# Fitting a minibinder to the propionyl-CoA carboxylase beta chain

This site on the mitochondrial propionyl-CoA carboxylase beta chain poses a problem of mixed chemistry. A helix bearing leucine, valine and phenylalanine runs into a loop that offers backbone groups, polar side chains and an aspartate. A binder has to cover the greasy surface without stripping the neighbouring polar groups of water and leaving them unpaired.

Target sequence: SALNTSVTTCLAFLFWQRNVLASGVIPQISLIMGPCAGGAVYSPALTDFTFMVKDTSYLFITGPDVVKSVTNEDVTQEELGGARTHTTMSGVAHRAFENDVDALCNLREFFNYLPLSNQDPAPICECHDPSDRMVPELDTIVPLESTKAYNMVDIIHSVIDEREFFEIMPNYAKNIVVGFARMNGRTVGIVGNQPKVASGCLDINSSVKGARFVRFCDAFNIPLITFVDVPGFLPGTAQEYGGIIRHGAKLLYAFAEATVPKVTVITRKAYGGAYDVMSSKHLCGDINYAWPTAEIAVMGAKGAVEIIFKGHENVEAAQAEYIEKFANPFPAAVRGFVDDIIQPSSTRARICCDLDVLASKKVQRPWRKHANIPL

Starting minibinder, 66 residues: MKSYQFTLDIILDEYGDRKEYLLSARLIDDDIEILVNEIATATTREEVREFFDRVFDAAIEEIKKS

Structure prediction before any mutation:
């Protein structure tokens, strides 16, 4: 099928089978510029990315009048299905733009990141940002205090070409950052934990957000670069009853399934199952680096200290000793789960080199009609 | 309101390999007038980019007239 940009109410039923058959073959983008309701909403939902224009576009199955009649809720069109609702609350829309011109300009830019089909490699454009540029500020960007937050987007900006980052879903599930960038001119997909949000923990919504992005990049030959600072999955009955096991498995599945180049940089925390899920060697990551500030462990220091040193008089001292002796990146490097401990300032140069080396990567998998990813 | 439709598709050879890109652009004003209706083929990414740059410019100019 085709790359579709929809600006009005459309005949949704005519194109559903084409959207499904084109999935993974050509990139599909929907831009909603006006009202879209009823059955028509499924065509954008079937596409890879849905973009909306603020204040003039609406997307909902049933309108406010029907909602009032059936559920006795008083809502405006904006509250029910506006761009802000879908980019902050539902996650149905991947970006929102200020107006029609802004939207078309951004769509043109976005299109230039993408391969034209699943048979095309990630595009390479002219690059004036040196591939071997050192980034000295990275040597001090991770705070000495393990509990102090920093903004992963700052690391991303400093590493990528020209600080140009097209973030996807920036106002939804903000504990994970996903988006497109270029490294030495080559389009890459970026995935990163965000220490500023839920301490970087993964949860249901971030797992779903990450999984969809990773699967898109894999389907379209876009290399993945992952920045890890993750203390675990968010605990609690809200997560467990909401199905975090099932939804977290989506992110695990997506990274494990992906055969595009996968380069991972552990900037700080990499604990337990969340570490395993985030493009680790356990899931066949191609190259995994750690910064000297990395804390890599099967379980977090607090949990390990409570089990190993039960009854210890000074838990804080035991915890600090555990981190220094066992969570530093050297034990993981000795076991082959980390390929190198690198100076943070060299991160861009190392990644650019790795992408060149991995450009010829080919992985052949046994035939199957399709997978059954956890839903 | 104006309707903008831009499509990219692929044409495969007998072995299933991509032969060409099929491009279309359609701009409609309030379902009354077709302002742009272009169909083209391309074999390179540069040709695809040139087609879509031109049609995006045309769409932006039509919006600015409003």
């Amino acid at each position: 099928s085709a790359l579709n940009t929809s600006v009005t109410t459309c005949l949704a039923f005519l194109f559903w089978q084409r959207n499904v058959l084109a999935s993974g073959v050509i990139p599909q983008i929907s831009l909603i510029m006006g009202p879209c309701a009823g059955g028509a909403v499924y065509s954008p939902a079937l596409t890879d990315f849905t973009f909306m224009v603020k204040d003039t576009s609406y997307l909902f199955i049933t309108g406010p009048d029907v909602v009032k009649s059936v559920t006795n809720e008083d809502v405006t069109q904006e509250e029910l299905g506006g761009a802000r609702t879908h980019t902050t609350m539902s996650g149905v829309a991947h970006r929102a733009f200020e107006n029609d011109v802004d939207a078309l300009c951004n769509l043109r830019e976005f299109f230039n990141y993408l391969p034209l089909s699943n048979q095309d490699p990630a595009p390479i454009c002219e690059c004036h940002d040196p591939s071997d540029r050192m980034v000295p500020e990275l040597d001090t960007i991770v705070p000495l205090e393990s509990t102090k937050a920093y903004n992963m987007v700052d690391i991303i900006h400093s590493v990528i070409d020209e600080r140009e980052f097209f973030e996807i879903m920036p106002n939804y599930a903000k504990n994970i950052v996903v988006g497109f960038a270029r490294m030495n001119g080559r389009t890459v997909g970026i995935v990163g934990n965000q220490p500023k949000v839920a301490s970087g923990c993964l949860d249901i919504n971030s797992s779903v957000k990450g999984a969809r992005f990773v699967r898109f990049c894999d389907a379209f030959n876009i290399p993945l670069i992952t920045f890890v600072d993750v203390p675990g999955f968010l605990p609690g009955t809200a997560q467990e009853y909401g199905g975090i096991i099932r939804h977290g498995a989506k992110l695990l599945y997506a990274f494990a399934e992906a055969t595009v180049p996968k380069v991972t940089v552990i900037t700080r925390k990499a604990y337990g199952g969340a570490y395993d899920v985030m493009s680790s060697k356990h899931l066949c990551g191609d190259i995994n680096y750690a910064w000297p500030t990395a804390e890599i462990a099967v379980m977090g220091a607090k949990g390990a200290v409570e089990i190993i040193f039960k009854g210890h008089e000074n838990v804080e001292a035991a915890q600090a000793e555990y981190i220094e002796k066992f969570a530093n990146p050297f034990p993981a490097a000795v076991r082959g789960f980390v390929d190198d401990i690198i100076q943070p300032s060299s991160t861009r140069a190392r990644i650019c080199c790795d992408l060149d080396v991995l450009a010829s990567k080919k992985v052949q998998r046994p035939w199957r009609k399709h997978a059954n990813i956890p839903l | 309101m104006k309707s903008y439709q831009f499509t990219l598709d692929i044409i495969l050879d007998e072995y299933g390999d991509r032969k060409e890109y099929l491009l279309s652009a359609r701009l409609i004003d309030d379902d009354i007038e077709i302002l742009v209706n272009e169909i083209a083929t391309a074999t390179t990414r540069e040709e695809v980019r040139e087609f879509f740059d031109r049609v995006f410019d045309a769409a932006i100019e039509e919006i600015k007239k409003s």

All structures and outcomes here were computed from predictions of the interface, not measured.

At the start, the binder's helix laid Val48, Phe52, Phe56, Ile60 and Ile63 along a target strip that included Val101, Leu104, Leu107, Phe111 and Leu116. Two binder strands added packing through Leu8, Ile10 and Tyr21. Binder Arg45 hydrogen-bonded to the target backbone, and binder Asp57 paired with target Arg108. Every swap below was made in the binder.

## Round 1: Leu12Ala + Tyr21Val + Val48Ser + Phe56Glu

Predicted engagement of the target by the Leu12Ala + Tyr21Val + Val48Ser + Phe56Glu variant waned sharply. No reliable pose emerged, leaving only the old contacts to reason from. Binder Phe56 had covered target Leu104, Leu107 and Arg108, while binder Tyr21 and Val48 both met target Leu116. Smaller or more polar side chains probably left too little hydrophobic surface, and the starting design stayed.

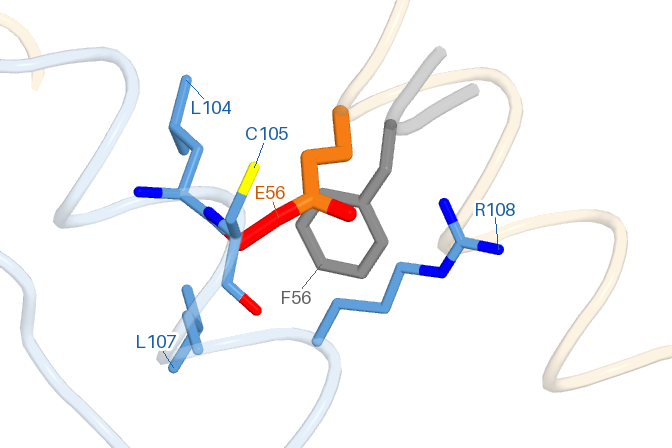
Phe56Glu, with the old side chain in gray, the new one in orange, and target Leu104, Cys105, Leu107 and Arg108 in blue. The close-ups each come from a single predicted structure, whose polar contacts are dashed; the text counts only contacts that most of the models share.

## Round 2: Phe6Leu + Ile10Arg + Tyr21Phe + Phe56Tyr

With Phe6Leu + Ile10Arg + Tyr21Phe + Phe56Tyr, the binder was predicted to rank far below the starting design, which was kept. Binder Ile10 had rested against target Val25, Ile26 and Ser117. In a shifted pose, the arginine lay on target Phe111 and Leu116, hydrogen-bonding to the latter's backbone, and binder Tyr56 lacked the old contact with target Leu104. A charge on that greasy patch may have been costly, though no swap was tested alone.

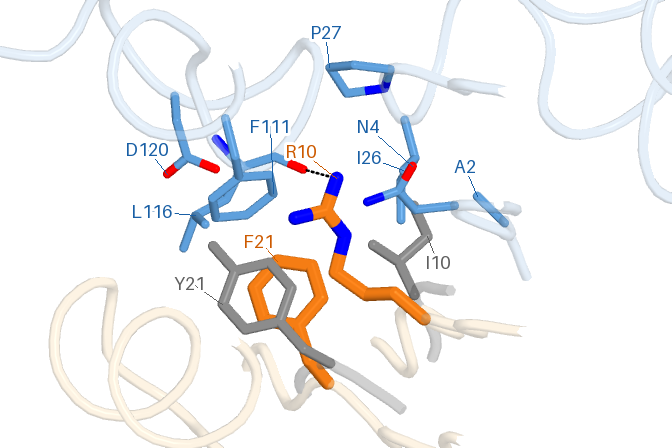
Ile10Arg and Tyr21Phe near target Ile26, Phe111, Leu116 and Asp120, with the old binder laid onto the new pose.

## Round 3: Ile11Glu + Asp13Glu + Glu14Asn + Phe52Trp

For Ile11Glu + Asp13Glu + Glu14Asn + Phe52Trp, predicted binding was higher, and this became the best design so far. Binder Phe52 had reached only target Phe111, whereas the broader indole spanned Phe111 and Leu116. Binder position 11, previously without a stable partner, formed a salt bridge to target Arg18. The swaps at 13 and 14 added little contact.

The pose also moved, bringing binder Phe6 onto target Leu104, binder Phe56 onto target Phe111 and binder Lys19 into a salt bridge with target Asp120. Binder Leu8 left target Leu116, and the binder's backbone lost its hydrogen bonds to target Gln119. Wider aromatic coverage and new charge pairing could both have helped.

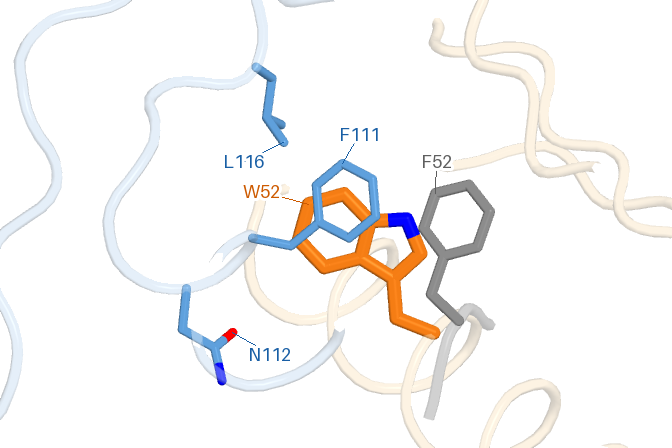
Phe52Trp beside target Phe111, Asn112 and Leu116.

## Round 4: Ser3Gly + Tyr21Phe

Modelled engagement by the Ser3Gly + Tyr21Phe variant persisted essentially unchanged, and the pair was not adopted. Binder position 3 had no lasting contact in either form. Binder Phe21 still covered target Leu116 but gave up the tyrosine's hydrogen bond to target Asp120, suggesting that the hydroxyl was dispensable.

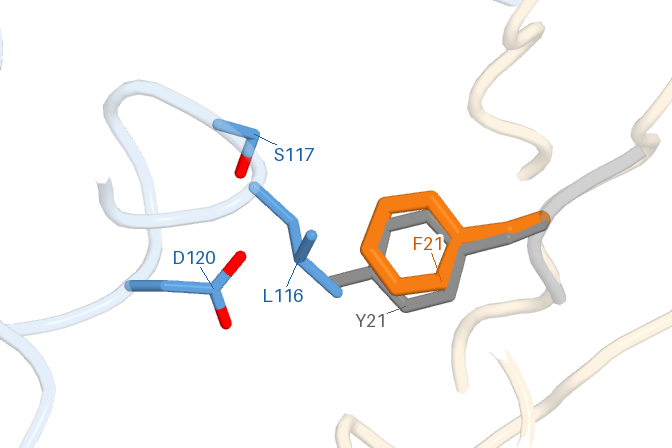
Tyr21Phe beside target Leu116, Ser117 and Asp120.

## Round 5: Arg45Tyr + Trp52Ile

With Arg45Tyr + Trp52Ile, the binder ranked far below the best design so far in the predictions. Binder Arg45 had hydrogen-bonded to the backbone of target Phe111, Asn112 and Leu114, a job well suited to a guanidinium group. Tyrosine preserved the packing on target Leu116 and Pro123 but bonded only to Leu114. The pose shifted, and binder Ile52 held none of the indole's contacts. Either loss could explain the drop.

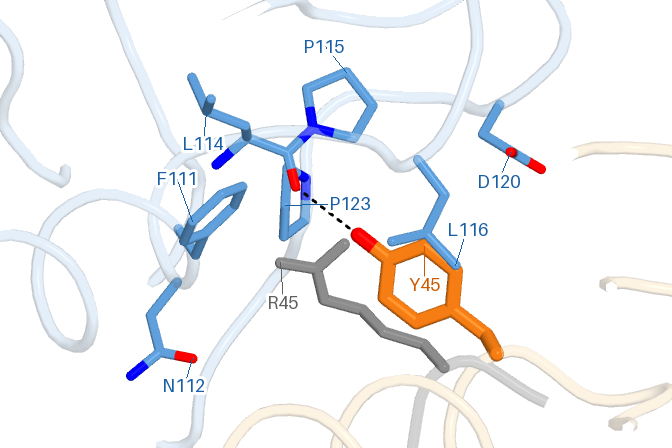
Arg45Tyr among target Phe111, Asn112, Leu114, Leu116 and Pro123.

## Round 6: Gln5Ala + Leu12Pro + Lys19Arg + Trp52Val

For Gln5Ala + Leu12Pro + Lys19Arg + Trp52Val, computed binding was lower, and the set was dropped. On the strands, binder Pro12 found target Ile26, binder Arg19 added hydrogen bonds to target Ser117 and Gln119, and position 5 stayed marginal. On the helix, binder Val52 reached target Phe111 but not Leu116. As the pose moved, binder Leu8 ceded target Phe111 to binder Ile10, and binder Arg45 lost part of its backbone grip. These losses apparently outweighed the gains.

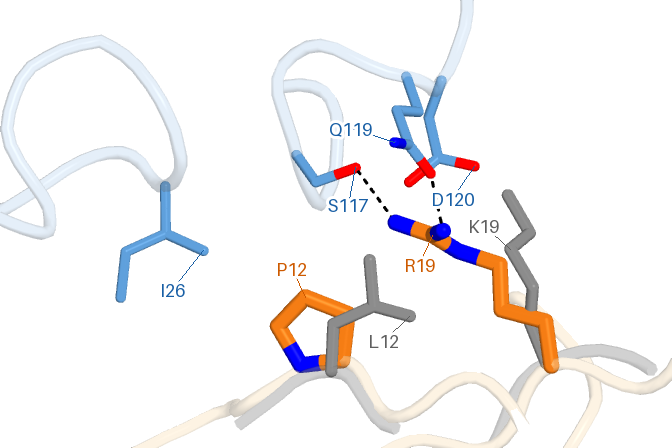
Lys19Arg and Leu12Pro with target Ile26, Ser117, Gln119 and Asp120.

## Round 7: Tyr4His + Phe6Ile + Leu8Lys + Ile63Gln

Predicted engagement by the Tyr4His + Phe6Ile + Leu8Lys + Ile63Gln variant fell steeply, and it could not be placed with confidence. Binder Phe6, Leu8 and Ile63 had leaned on target Leu104, Phe111 and Asp100, respectively, while binder Tyr4 only grazed the surface. Lysine facing a hydrophobic patch is a plausible culprit, although the other swaps may have contributed.

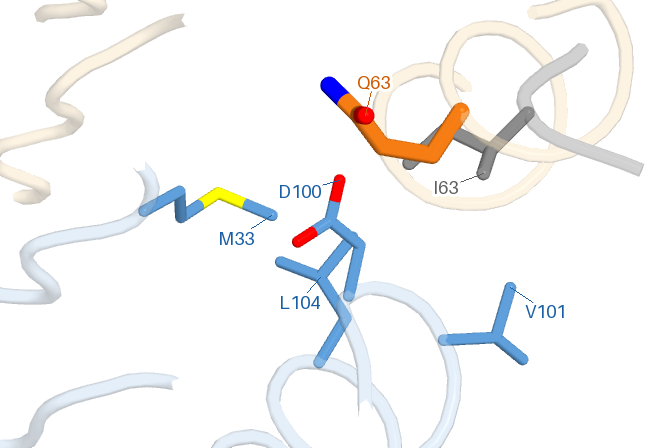
Ile63Gln near target Met33, Asp100, Val101 and Leu104.

## Round 8: Tyr21Phe + Trp52Arg + Phe56Trp + Lys64Asn

With Tyr21Phe + Trp52Arg + Phe56Trp + Lys64Asn, the binder was expected to rank far below the best design so far, and its pose was uncertain. Binder Trp52 and Phe56 had shared target Phe111, and binder Lys64 had lain against target Val101. Since Tyr21Phe seemed harmless earlier, suspicion falls on the others, especially the charge at 52 and the extra bulk at 56.

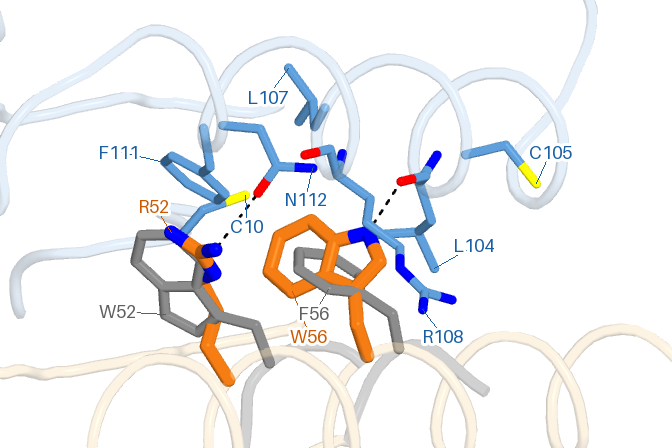
Phe56Trp and Trp52Arg with target Leu104, Leu107, Arg108, Phe111 and Asn112.

## Round 9: Met1Ser + Asp9Ile + Lys19Arg + Trp52Val

For Met1Ser + Asp9Ile + Lys19Arg + Trp52Val, predicted binding was much lower. As in round 6, the pose shifted, binder Val52 missed target Leu116, and binder Leu8 and Arg45 lost contacts. This time Asp9Ile also removed a salt bridge to target Arg18, and binder Arg19 merely maintained the pairing with target Asp120. Those differences may explain the deeper fall, since binder Met1 had hardly been involved.

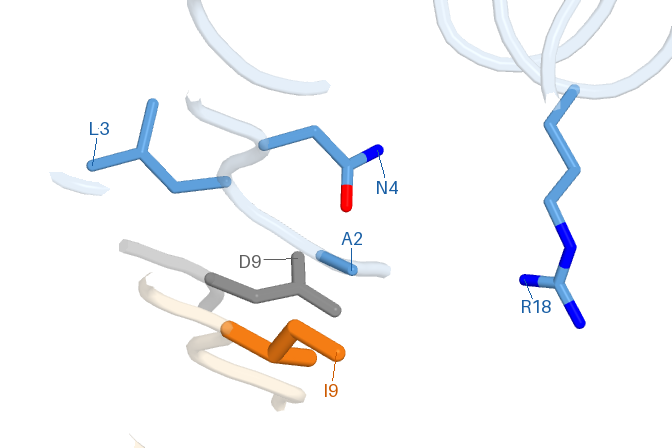
Asp9Ile near target Ala2, Leu3, Asn4 and Arg18.

## Round 10: Leu12Pro + Lys19Arg + Tyr21Phe + Arg49Lys

Computed engagement by the Leu12Pro + Lys19Arg + Tyr21Phe + Arg49Lys variant intensified, and these swaps joined those from round 3. Binder Leu12 had only brushed target Ser117 and Gln119, whereas proline found a nonpolar partner in target Ile26. Binder Arg19 kept the salt bridge to target Asp120 and added a hydrogen bond to Ser117. Binder Phe21 stayed on target Leu116, and position 49 still skimmed target Asn112. Pro12 and Arg19 seem the likeliest contributors, their value perhaps masked in round 6 by the loss of the binder's tryptophan.

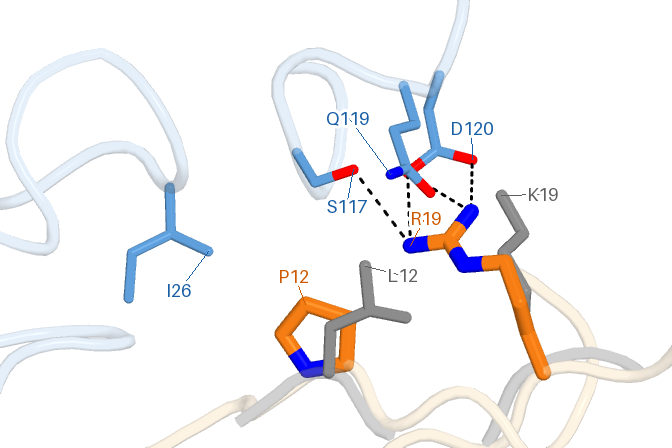
Lys19Arg and Leu12Pro beside target Ile26, Ser117, Gln119 and Asp120.

## Round 11: Arg19His + Val48Met

With Arg19His + Val48Met, the binder was predicted to rank far below the new best design so far. Histidine, shorter than arginine and mostly neutral, scarcely reached target Ser117 and Asp120. Binder Met48 met target Leu116 as valine had, but the pose moved and binder Trp52 lost a contact with target Asn112. The missing salt bridge and hydrogen bond offer the simplest explanation, though crowding by methionine remains possible.

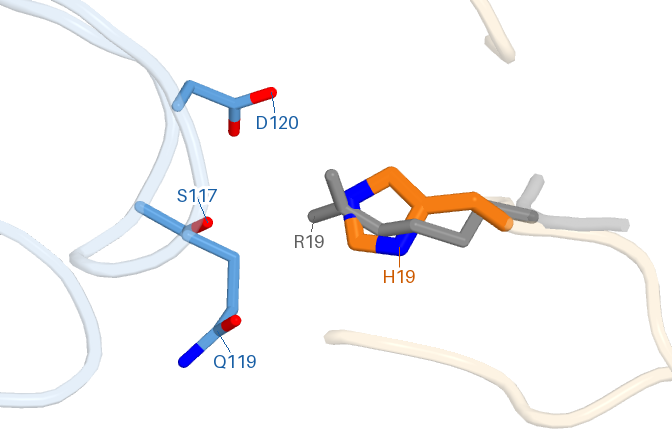
Arg19His with target Ser117, Gln119 and Asp120.

## Round 12: Phe6Ser + Leu8Tyr + Trp52Phe + Phe56Gln

For Phe6Ser + Leu8Tyr + Trp52Phe + Phe56Gln, modelled binding was far lower, with no trustworthy pose. Binder Phe6 and Phe56 had both covered target Leu104, while binder Leu8 and Trp52 met target Phe111. Making the first pair polar while resizing the second probably dismantled the hydrophobic centre of the interface.

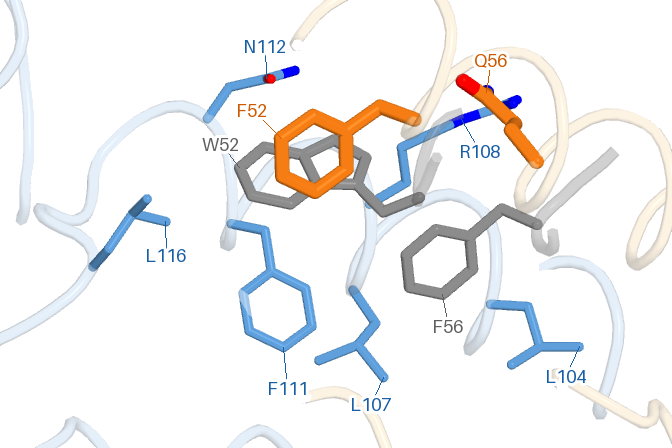
Trp52Phe and Phe56Gln near target Leu104, Arg108, Phe111 and Leu116, with the variant laid onto the earlier design's pose.

## Round 13: Ile10Met + Phe21Ile + Phe56Tyr + Ala59Ile

Predicted engagement by the Ile10Met + Phe21Ile + Phe56Tyr + Ala59Ile variant weakened greatly, and no dependable placement was found. Binder Ala59 had just touched target Leu104, which binder Phe56 also covered, so added bulk and a hydroxyl may have fitted poorly there. The binder also lost the ring that had rested on target Leu116, while its Ile10 had been only lightly engaged with target Ile26.

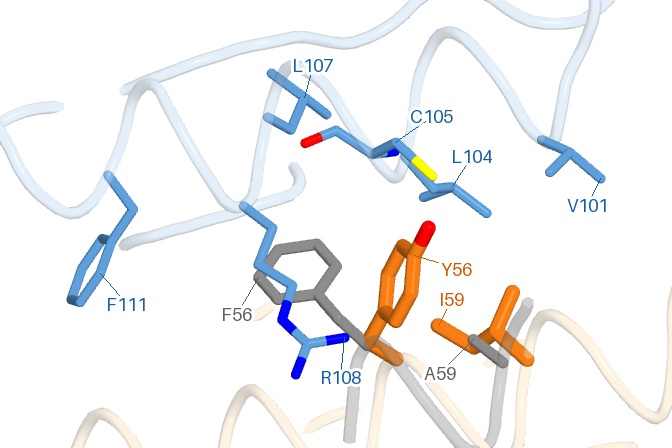
Phe56Tyr and Ala59Ile with target Val101, Leu104, Leu107, Arg108 and Phe111.

## Round 14: Gln5Glu + Thr7Asp

With Gln5Glu + Thr7Asp, the binder was predicted to rank above the best design so far, and both swaps were kept. On the first strand, binder Gln5 had grazed target Ser6 and Val7, and binder Thr7 had grazed that same valine. Afterwards the glutamate only brushed target Ser6, and the aspartate had no stable partner. The strand became more acidic, but the contacts do not explain the gain.

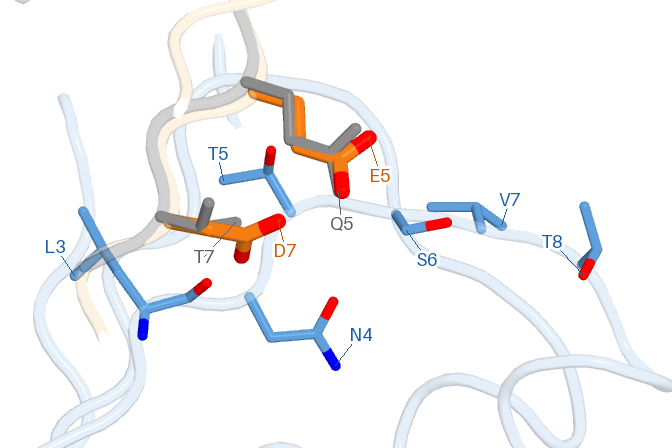
Gln5Glu and Thr7Asp alongside target Leu3 through Thr8.

## Round 15: Phe6Tyr + Val48Leu + Asp53Ala + Ala59Val

For Phe6Tyr + Val48Leu + Asp53Ala + Ala59Val, expected binding was much lower, and the pose was unresolved. Binder Phe6 and Ala59 had faced target Leu104, and binder Val48 had sat on target Leu116. All three grew, which may have overfilled a snug interface. Asp53Ala also removed a negative charge near target Arg108.

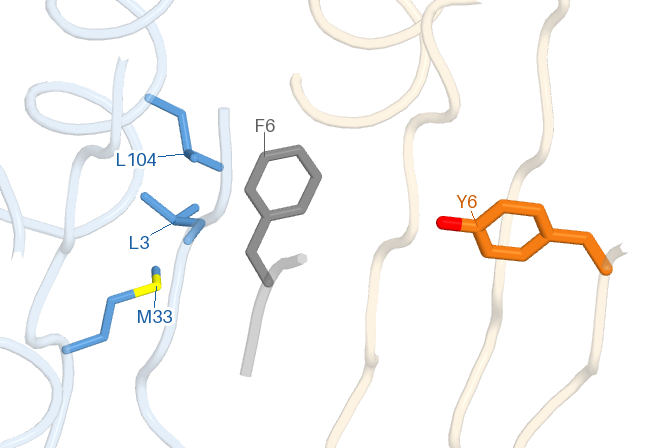
Phe6Tyr near target Leu3, Met33 and Leu104, with the variant laid onto the earlier design's pose.

## Round 16: Tyr4Phe + Glu11Asp + Lys49Tyr + Trp52Ile

Computed engagement by the Tyr4Phe + Glu11Asp + Lys49Tyr + Trp52Ile variant dropped sharply. The ring at binder position 4 moved from target Met33 to Leu104, and its backbone bonded to that of target Ala2. Binder Tyr49 traded lysine's hydrogen bond to target Asn112 for one to the Leu114 backbone, and lay on Leu116. Meanwhile binder Ile52 kept only target Phe111, binder Arg45 lost its bond to that residue, and binder Asp11 fell short of target Arg18. The new contacts apparently could not offset these losses.

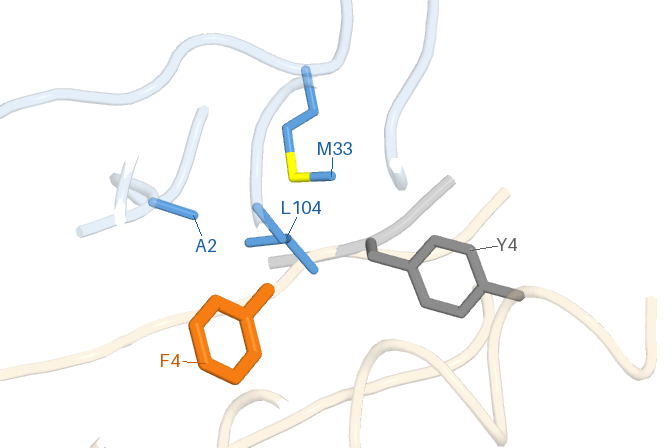
Tyr4Phe near target Ala2, Met33 and Leu104, with the old binder laid onto the new pose.

## The final design

The overall best came from round 14 and was predicted to bind far better than the start. It carried Gln5Glu + Thr7Asp + Ile11Glu + Leu12Pro + Asp13Glu + Glu14Asn + Lys19Arg + Tyr21Phe + Arg49Lys + Phe52Trp, and its interface was modelled with confidence.

Final sequence: MKSYEFDLDIEPENYGDRREFLLSARLIDDDIEILVNEIATATTREEVKEFWDRVFDAAIEEIKKS

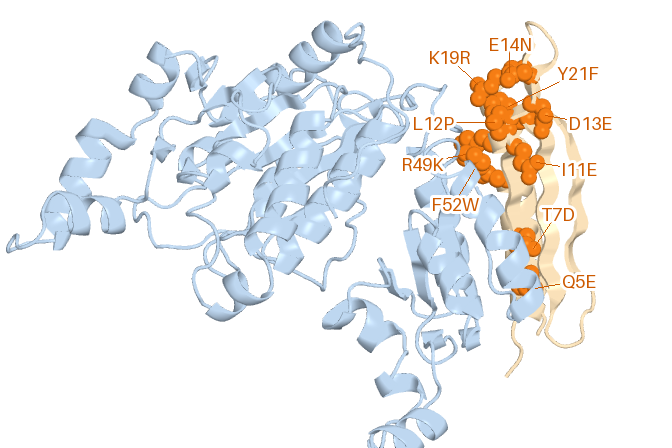
The whole final complex, with the target in pale blue, the binder in pale orange and side chains that differ from the start as orange spheres.

## What this target wants from a binder

The predictions favor a closely fitted hydrophobic centre. Binder Trp52 spanned target Phe111, Asn112 and Leu116, and binder Phe56 covered target Leu104, Leu107, Arg108 and Phe111. Every variant replacing either fared worse, though always alongside other swaps. Around them, the favored binder residues were Phe6, Leu8, Pro12, an aromatic ring at 21, compact Val48 and Ala59, and isoleucines at 60 and 63.

At the rim, the predictions favor polar side chains that reach their partners: binder Arg45 for the target backbone at Phe111, Asn112 and Leu114, binder Arg19 for target Ser117 and Asp120, and binder Asp57 for target Arg108. Acidic residues at binder positions 5 and 7 were also favored as a pair, for no evident structural reason.

The same predictions argue against adding charge or polarity to the centre, shrinking the tryptophan, enlarging binder positions 48 and 59, or replacing either rim arginine. Because the swaps came in groups, each of these preferences remains an inference.